User: This site on a DUF2478 domain-containing protein from a Hyphomicrobiaceae bacterium sets a greasy helical face beside charged strands and loops. How does a nanobody cover the one while satisfying the other?

Target: MAEPRLAGILYGTGDGPRIDDLLVALVERLRASGLRLAGAIQHNTDGGDRCRCDMTLEDLASGQRIDISEKRGPESRGCRLDSFALEASVGLVTQSLSEPRDLVILNRFGKREAEGHGFRQVIDQAIAADVAVLIAVAEGQQEAWEKFTGSYADSLPVDLGAIIGWCDQAVAETASRMGEPDQARSTPGHLLDA

Starting nanobody: QVKLEESGGGSVQAGGSLRLSCAASGHTSSLRILGWFRQVPGKEREGVARIFNPIGLIWYADSVRDRFTISQDNAKNTVYLQMNSLKLEDTAIYYCTLKPQIPDSPGLWDEVWGQGTQVTVSS

Modelled complex:
């Protein structure tokens, strides 16, 4: 209810590149509005494909990117997820939450998060700091996501308009909690009009 | 472009110690992952120790956790691997690695590898 503001964007098999692109577009709009973002979003190489060899996470607080692909040298044929690079991204996001933030955006609740690793601790920390959280949830992890969140989380479609609307409301509610009167949640403290 | 130069490899008897060094030159950012991988002939390269600036996150492979120590000297752009209580199974080529943090250039995100330095442990 007035507890954590948490939303999952449920996406299906094959929609990964679409959700990655949507989150990039969302972040661009939110930054233009002056919001203080934390979290991580994924960038893929040319063509927008989820090529594991060219996956990077952008740290939203610093704007810098970390390569999360593990290639194991120039002769490696496959790509694996680089667990240490992912933990480095998690640690950087965690550290950025020591500063005031308006919204946390996370590119994925996946198998690692379902198992209690990865960004799971970032979600917990953001909730404890009363910061709204938006995260993309892989279809295959929906049950684990629902078990983790109970009935607290809002469910959002892969639709930029719906997501922007949720972000606008969540950010406005945070401003109200931080010392404004309960009945007055008016603009201009709400910067998500893109 | 970043270049890595390893040093400090060599031969040592089991139970001995070695200290590897890796100097990075060229453009480097404070948000970088430095580390060591090793390769035994006929096997895939494996991670040994990794460190991430600026938060000082450190990881070790289970096989080395209480025997090896990774450290860095930011003023010299150098990462070290102190290897104590060396075992025969530590014999390998050790590679220094760096993941740079360069936000605007695809392909410049690729992990950089040194040429490798041989460590040989004998009984």
């Amino acid at each position: 209810m007035a507890e954590p503001r948490l939303a999952g964007i449920l996406y299906g098999t094959g929609d990964g590149p679409r959700i990655d692109d949507l989150l990039v577009a969302l972040v661009e709009r939110l930054r233009a509005s002056g919001l203080r973002l934390a979290g991580a979003i994924q960038h893929n190489t040319d063509g927008g494909d989820r090529c594991r060899c060219d996956m990077t996470l952008e740290d939203l607080a610093s704007g810098q990117r970390i390569d999360i692909s593990e290639k194991r040298g120039p002769e490696s044929r496959g790509c694996r997820l680089d667990s240490f690079a992912l933990e480095a991204s998690v640690g950087l996001v965690t550290q950025s939450l020591s500063e005031p933030r308006d919204l946390v955006i996370l590119n994925r609740f996946g198998k690692r998060e379902a198992e209690g690793h990865g960004f799971r601790q970032v979600i917990d920390q953001a909730i404890a700091a009363d910061v709204a959280v938006l995260i993309a949830v892989a279809e295959g992890q929906q049950e684990a996501w629902e078990k983790f969140t109970g009935s607290y989380a809002d469910s959002l479609p892969v639709d930029l308009g719906a997501i922007i609307g949720w972000c606008d409301q969540a950010v406005a509610e945070t401003a109200s909690r931080m010392g404004e009167p309960d009945q007055a949640r008016s603009t201009p403290g709400h910067l998500l009009d893109a | 472009q970043v270049k890595l130069e390893e040093s400090g490899g060599g031969s040592v008897q089991a139970g001995g110690s070695l200290r590897l060094s890796c100097a990075a030159s060229g453009h480097t950012s404070s948000l970088r992952i430095l580390g060591w991988f090793r390769q035994v002939p006929g096997k895939e390269r494996e991670g040994v120790a990794r460190i991430f600036n600026p938060i000082g996150l450190i990881w070790y492979a289970d096989s080395v956790r209480d025997r090896f120590t990774i450290s860095q000297d930011n003023a010299k752009n150098t990462v070290y691997l102190q290897m104590n209580s060396l075992k025969l199974e530590d014999t390998a080529i050790y590679y220094c690695t760096l993941k740079p943090q360069i936000p605007d250039s695809p392909g410049l995100w690729d992990e950089v590898w040194g040429q490798g330095t041989q460590v040989t442990v004998s009984s």

Expert: With sequential numbering along each chain, rather than an antibody scheme, the nanobody's I33, F52, I55, L57 and W59 cover the target's helical face from F84 to Q95. Its R50 and K99 pair with target D82, and its E44 with target R80. All structures and outcomes here are computed, and nothing is measured.

User: What does G to D at binder position 107 do? This CDR3 glycine has no lasting contact with the target.

Expert: Predicted binding is essentially unchanged. The aspartate only grazes target T45 and D54, probably too lightly to matter. The starting design remains the current lead.

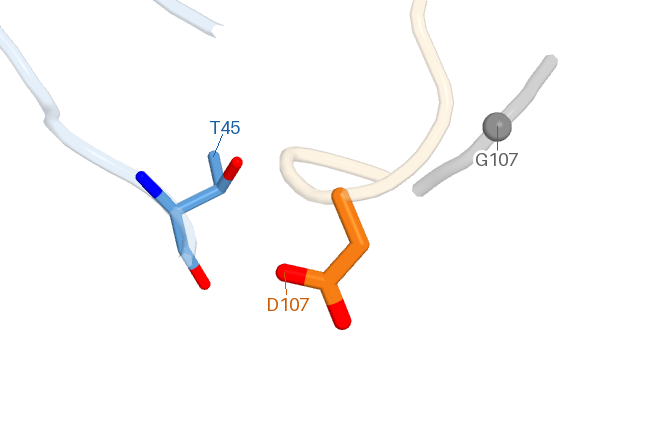
G to D at position 107 near target T45, with the old side chain gray, the new one orange and target residues blue. These views use one predicted model apiece and draw its polar contacts as dashes; the text follows the consensus of the predictions, so the two can differ.

User: And L to M at position 31? This CDR1 leucine rests against target Q64 and L92.

Expert: The mutant is far inferior by the score and is dropped. It has no reliable pose, so contacts cannot explain why such a mild substitution costs so much.

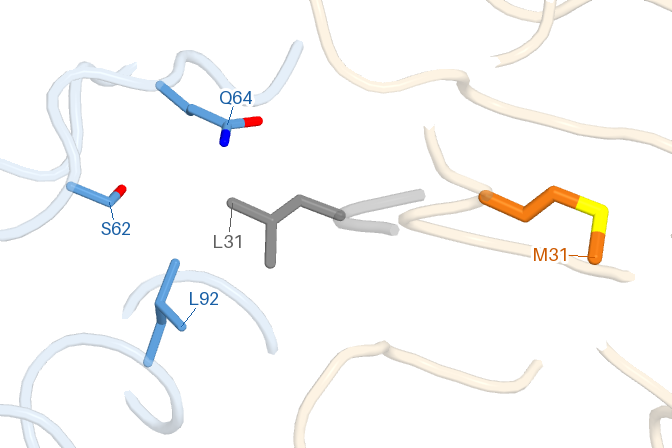
L to M at position 31, overlaid on the earlier pose, with target S62, Q64 and L92.

User: In CDR2, I55 lies against target G91 and Q95. What about I to Q at position 55?

Expert: Predicted binding is much weaker, and no convincing complex forms. Glycine leaves a shallow spot on a helix, which a flexible polar side chain may cover less well than isoleucine.

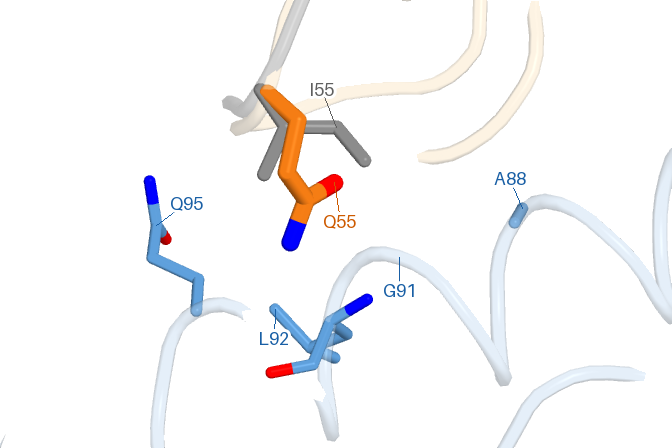
I to Q at position 55, overlaid on the earlier pose, with target A88, G91, L92 and Q95.

User: How does L to F at position 57 fare? The leucine touches target F84 and E87.

Expert: It underperforms badly in silico, leaving the placement uncertain. A rigid ring may fit beside F84 less readily than leucine does.

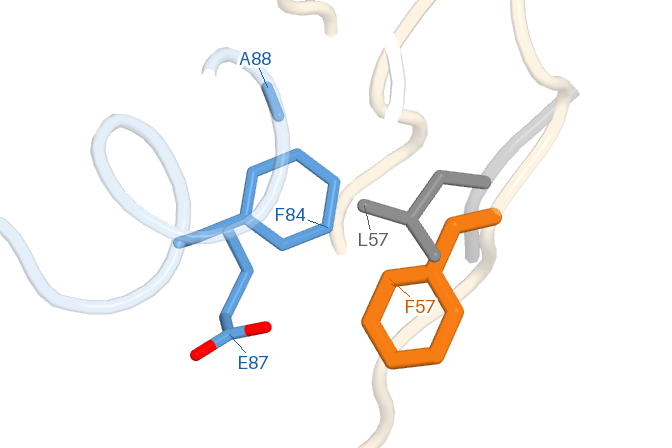
L to F at position 57, overlaid on the earlier pose, with target F84, E87 and A88.

User: What about I to Y at position 55, where isoleucine meets target G91 and Q95?

Expert: That change is predicted to be very harmful. There is no dependable pose to inspect, but tyrosine may be too bulky so close to the helix.

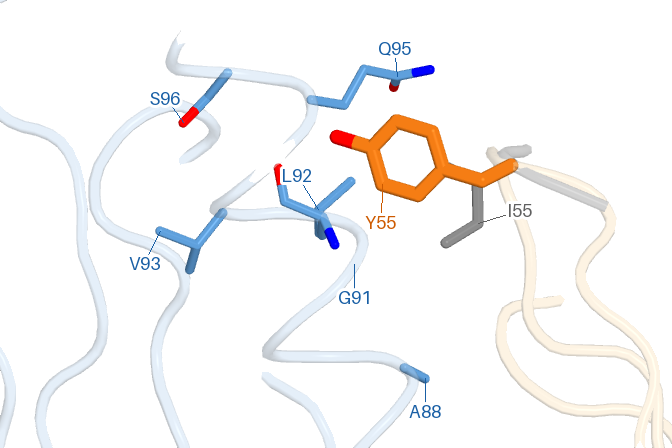
I to Y at position 55, overlaid on the earlier pose, with target residues including G91, L92 and Q95.

User: Suppose I to T at position 55 comes with K to G at position 99. Besides I55's helix contacts, K99 touches target D67, hydrogen-bonds to the backbone of D67 and S69, and forms a salt bridge with D82.

Expert: Predicted binding is sharply reduced, and the model cannot place the nanobody with confidence. Threonine offers less greasy surface, and glycine can make none of lysine's side-chain bonds. Either could be responsible.

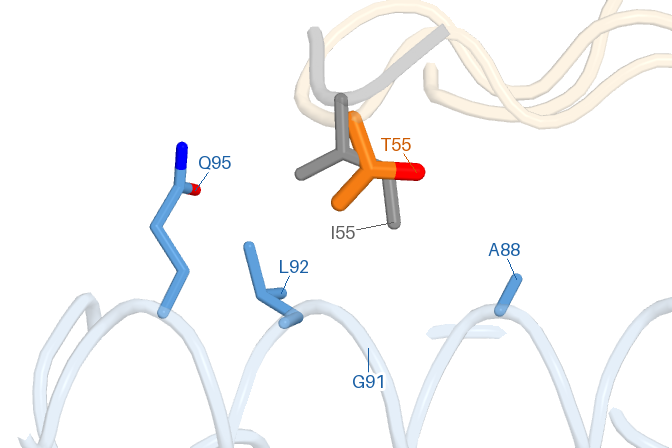
I to T at position 55, with target A88, G91, L92 and Q95.

User: Take I to E at position 51 with P to Q at position 54. I51 just brushes target F84, and P54 brushes L92 and Q95.

Expert: The pair is far inferior by the score, with no trustworthy pose. Both old residues may support CDR2's shape, isoleucine through packing and proline through stiffness, but their effects cannot be separated.

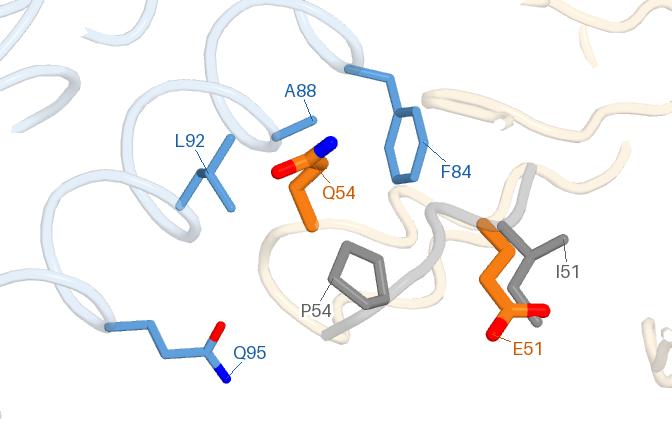
P to Q at position 54 and I to E at position 51, overlaid on the earlier pose, with target F84, A88, L92 and Q95.

User: What of F to L at position 52 with I to L at position 58? F52 spans target I66, F84, A88 and L92, while I58 skims F84.

Expert: Predicted binding is weaker. L52 keeps the helix contacts but misses I66, L58 still skims F84, and binder L57 loses target E87. The smaller side chain at 52 may fill the patch less well, though position 58 could contribute.

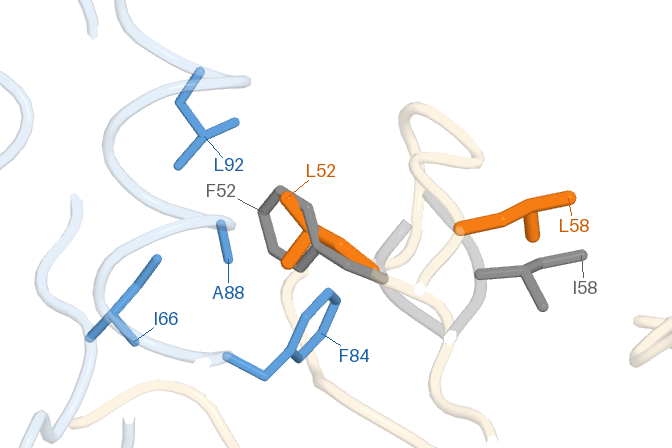
F to L at position 52 and I to L at position 58, with target I66, F84, A88 and L92.

User: And I to L at position 55, over target G91 and Q95?

Expert: This mutant underperforms severely in silico and yields no credible pose. Leucine matches isoleucine in size and greasiness, so the position seems to depend on shape, perhaps branching next to the backbone. The starting design is still the current lead.

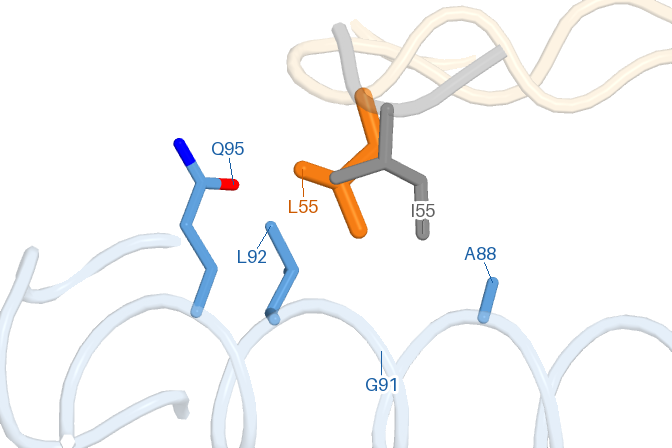
I to L at position 55, with target A88, G91, L92 and Q95.

User: What happens with G to N at position 56, a CDR2 residue with no regular target contact?

Expert: Predicted binding is stronger, and this mutant becomes the current lead. N56 makes no regular contact either, while binder W109 gains target K71 and F52 loses I66. The effect is presumably indirect, perhaps through asparagine restricting the loop's motion.

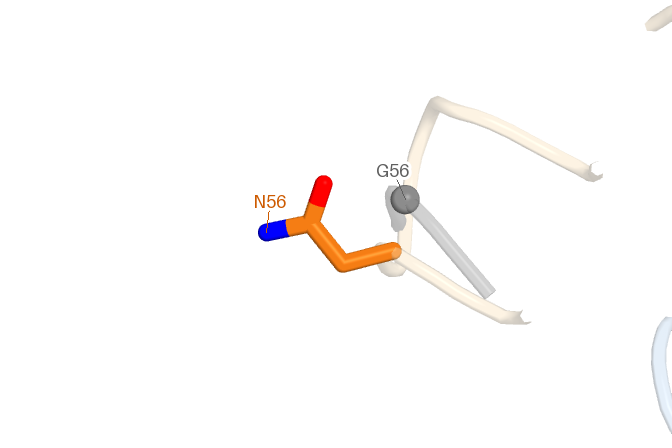
G to N at position 56, with no target residue close enough to be drawn.

User: With N56 in place, how about F to P at position 52? The ring now sits on target F84, A88 and L92.

Expert: Predicted binding is greatly reduced, with no well-defined complex. Proline removes the broad ring and constrains the backbone, and either could disrupt CDR2's fit.

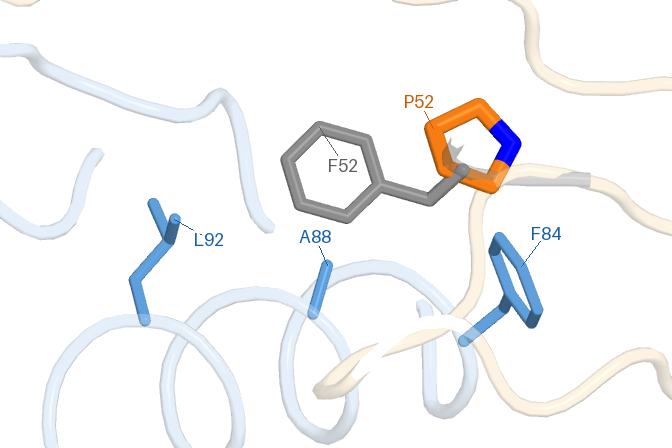
F to P at position 52, overlaid on the earlier pose, with target F84, A88 and L92.

User: What about L to R at position 57? In the current lead, the leucine contacts target F84, E87 and A88.

Expert: It is predicted to be very harmful. Arginine keeps F84 and forms a salt bridge with E87, and binder L31 and F52 both gain target I66, but the A88 contact goes. An exposed salt bridge probably cannot repay the loss of leucine's compact, greasy fit.

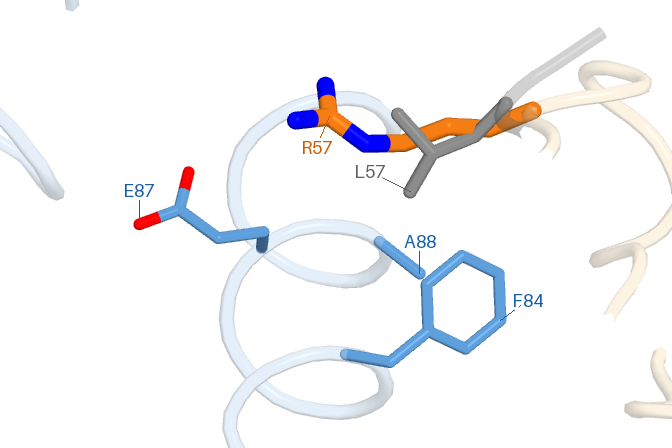
L to R at position 57, with target F84, E87 and A88.

User: How does G to D at position 107 behave alongside N56? The glycine still has no stable contact.

Expert: The change is predicted to be harmless, but brings no gain and is not kept. D107 finds no consistent partner, and binder W109 loses target K71, suggesting that this contact matters little.

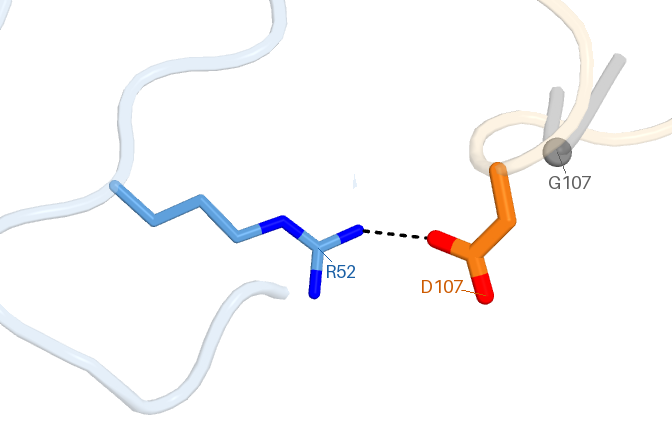
G to D at position 107, with target R52.

User: Consider L to M at position 31 together with P to S at position 100. L31 now touches target Q64, and P100 in CDR3 has no persistent contact.

Expert: The pair outperforms the current lead in silico and replaces it. M31 reaches target Q64 and I66, while S100 stays out of contact. Binder F52 regains I66, and W109 leaves K71 to lie against target R65 and hydrogen-bond to its backbone. Binder R45 loses its hydrogen bond to the backbone of target R72, and Q101 loses Q64.

Serine may let CDR3 settle against the strand, but neither change can take sole credit. Methionine alone is predicted to be very harmful in the starting design, so its effect seems to depend on S100, N56 or both.

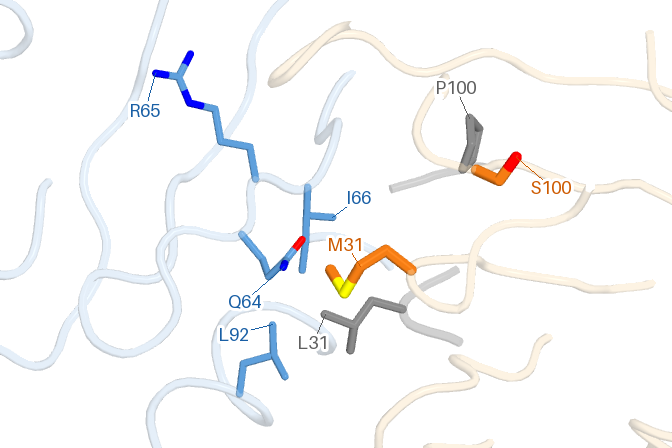
L to M at position 31 and P to S at position 100, with target Q64, R65, I66 and L92.

User: What about L to Y at position 57 with W to F at position 109? L57 touches target F84 and E87, and W109 lies along R65, I66 and D67, bonded to the R65 backbone.

Expert: This mutant is inferior by the score and is set aside. Y57 adds target A88, F109 adds T56, and binder R45 recovers its bond to R72, but the hydrogen bond to R65 disappears. Phenylalanine lacks tryptophan's ring NH, which may explain the drop, although a ring at 57 is also suspect.

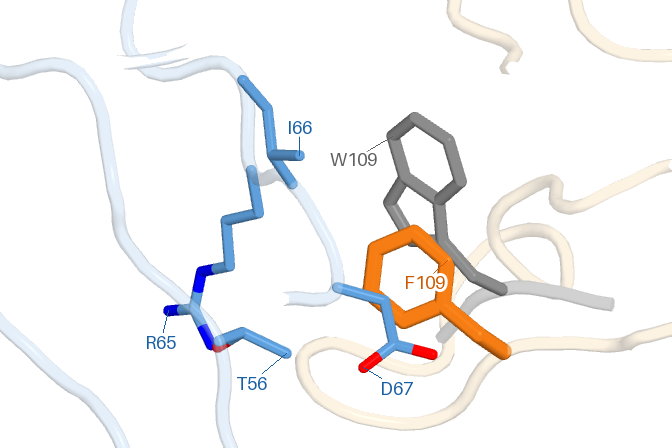
W to F at position 109, with target T56, R65, I66 and D67.

User: And I to L at position 51 with F to L at position 52? I51 grazes target F84, and F52 covers I66, F84, A88 and L92.

Expert: Predicted binding is much weaker. L51 still grazes F84, and L52 keeps only the helix contacts. Binder M31 loses I66, L57 loses F84, and I55 shifts from G91 to L92. The hydrophobic cluster appears to loosen, though neither change is isolated.

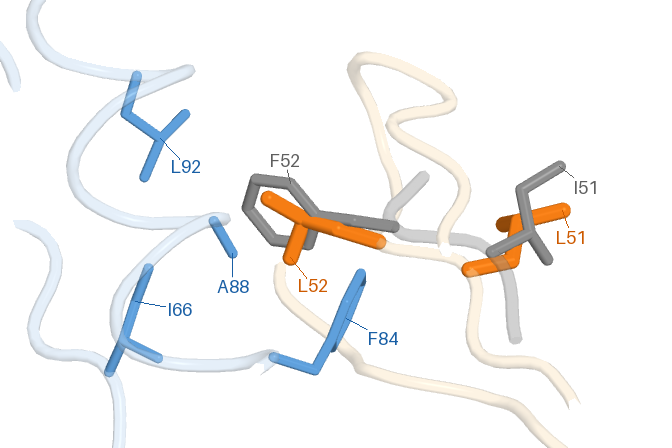
F to L at position 52 and I to L at position 51, with target I66, F84, A88 and L92.

User: What does N to L at position 53 do? This CDR2 asparagine has no lasting target contact.

Expert: Predicted binding is about the same, so the current lead stays. Binder W113 picks up target R72, but L53 finds no partner, which probably leaves its added greasiness unused.

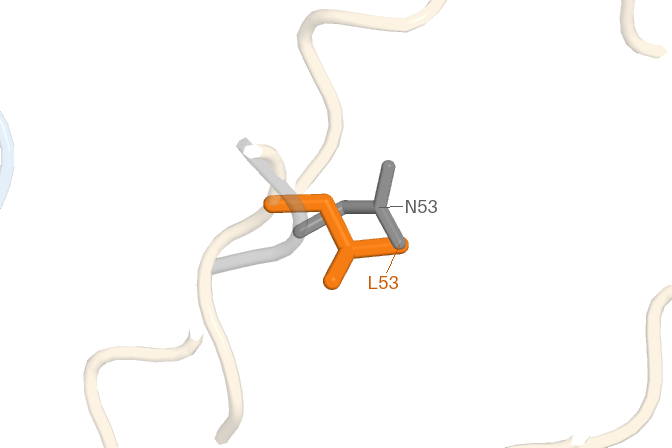
N to L at position 53, with no target residue close enough to be drawn.

User: And S to N at position 105, in CDR3, where serine makes no regular contact?

Expert: The mutant is level by the score and is not carried forward. Binder Q101 gains a hydrogen bond to target Q64, but N105 remains off the interface, where one small polar residue probably serves as well as another.

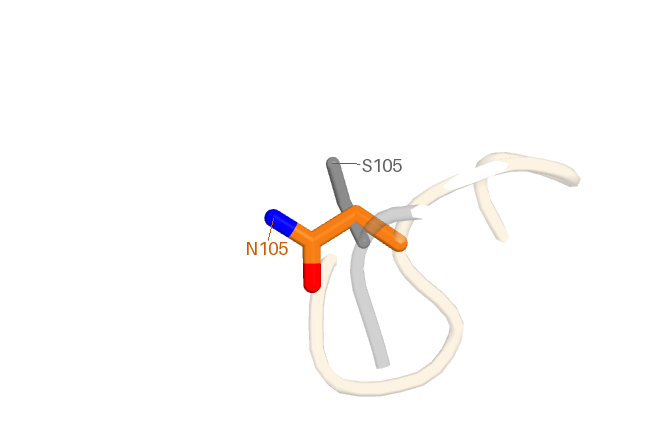
S to N at position 105, with no target residue close enough to be drawn.

User: Which design comes out best overall?

Expert: The one with G to N at position 56, L to M at position 31 and P to S at position 100. It is far superior to the start by the score, and its predicted interface is confident.

Its sequence is: QVKLEESGGGSVQAGGSLRLSCAASGHTSSMRILGWFRQVPGKEREGVARIFNPINLIWYADSVRDRFTISQDNAKNTVYLQMNSLKLEDTAIYYCTLKSQIPDSPGLWDEVWGQGTQVTVSS

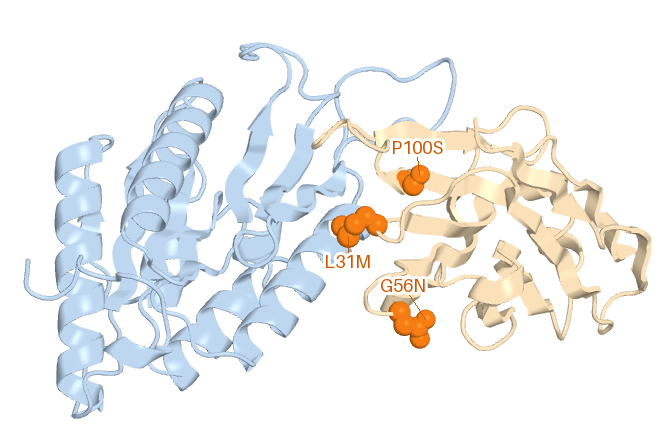
The whole final complex, with the target pale blue, the binder pale orange and the side chains that differ from the start as orange spheres.

User: What does this target want from a binder?

Expert: The predictions favor a closely fitted hydrophobic cover for the helix. That means an aromatic ring at binder position 52 spanning target I66, F84, A88 and L92, isoleucine at 55 over G91, and leucine at 57 beside F84, flanked by I33 and W59.

Around that cover, the modelled interface uses positive R50 and K99 against target D82, K99 also against D67, and negative E44 against R80. W109 supplies a ring and a hydrogen bond along the strand at R65. These roles rest mainly on contacts, since none of these residues is changed alone.

The predictions also favor N56, and M31 with S100 in that setting, although neither 56 nor 100 holds on to the target. The changes at 53, 105 and 107 make little difference. Avoid shrinking F52, reshaping I55, or putting a ring or arginine at 57, even when the substitution looks conservative or offers a salt bridge.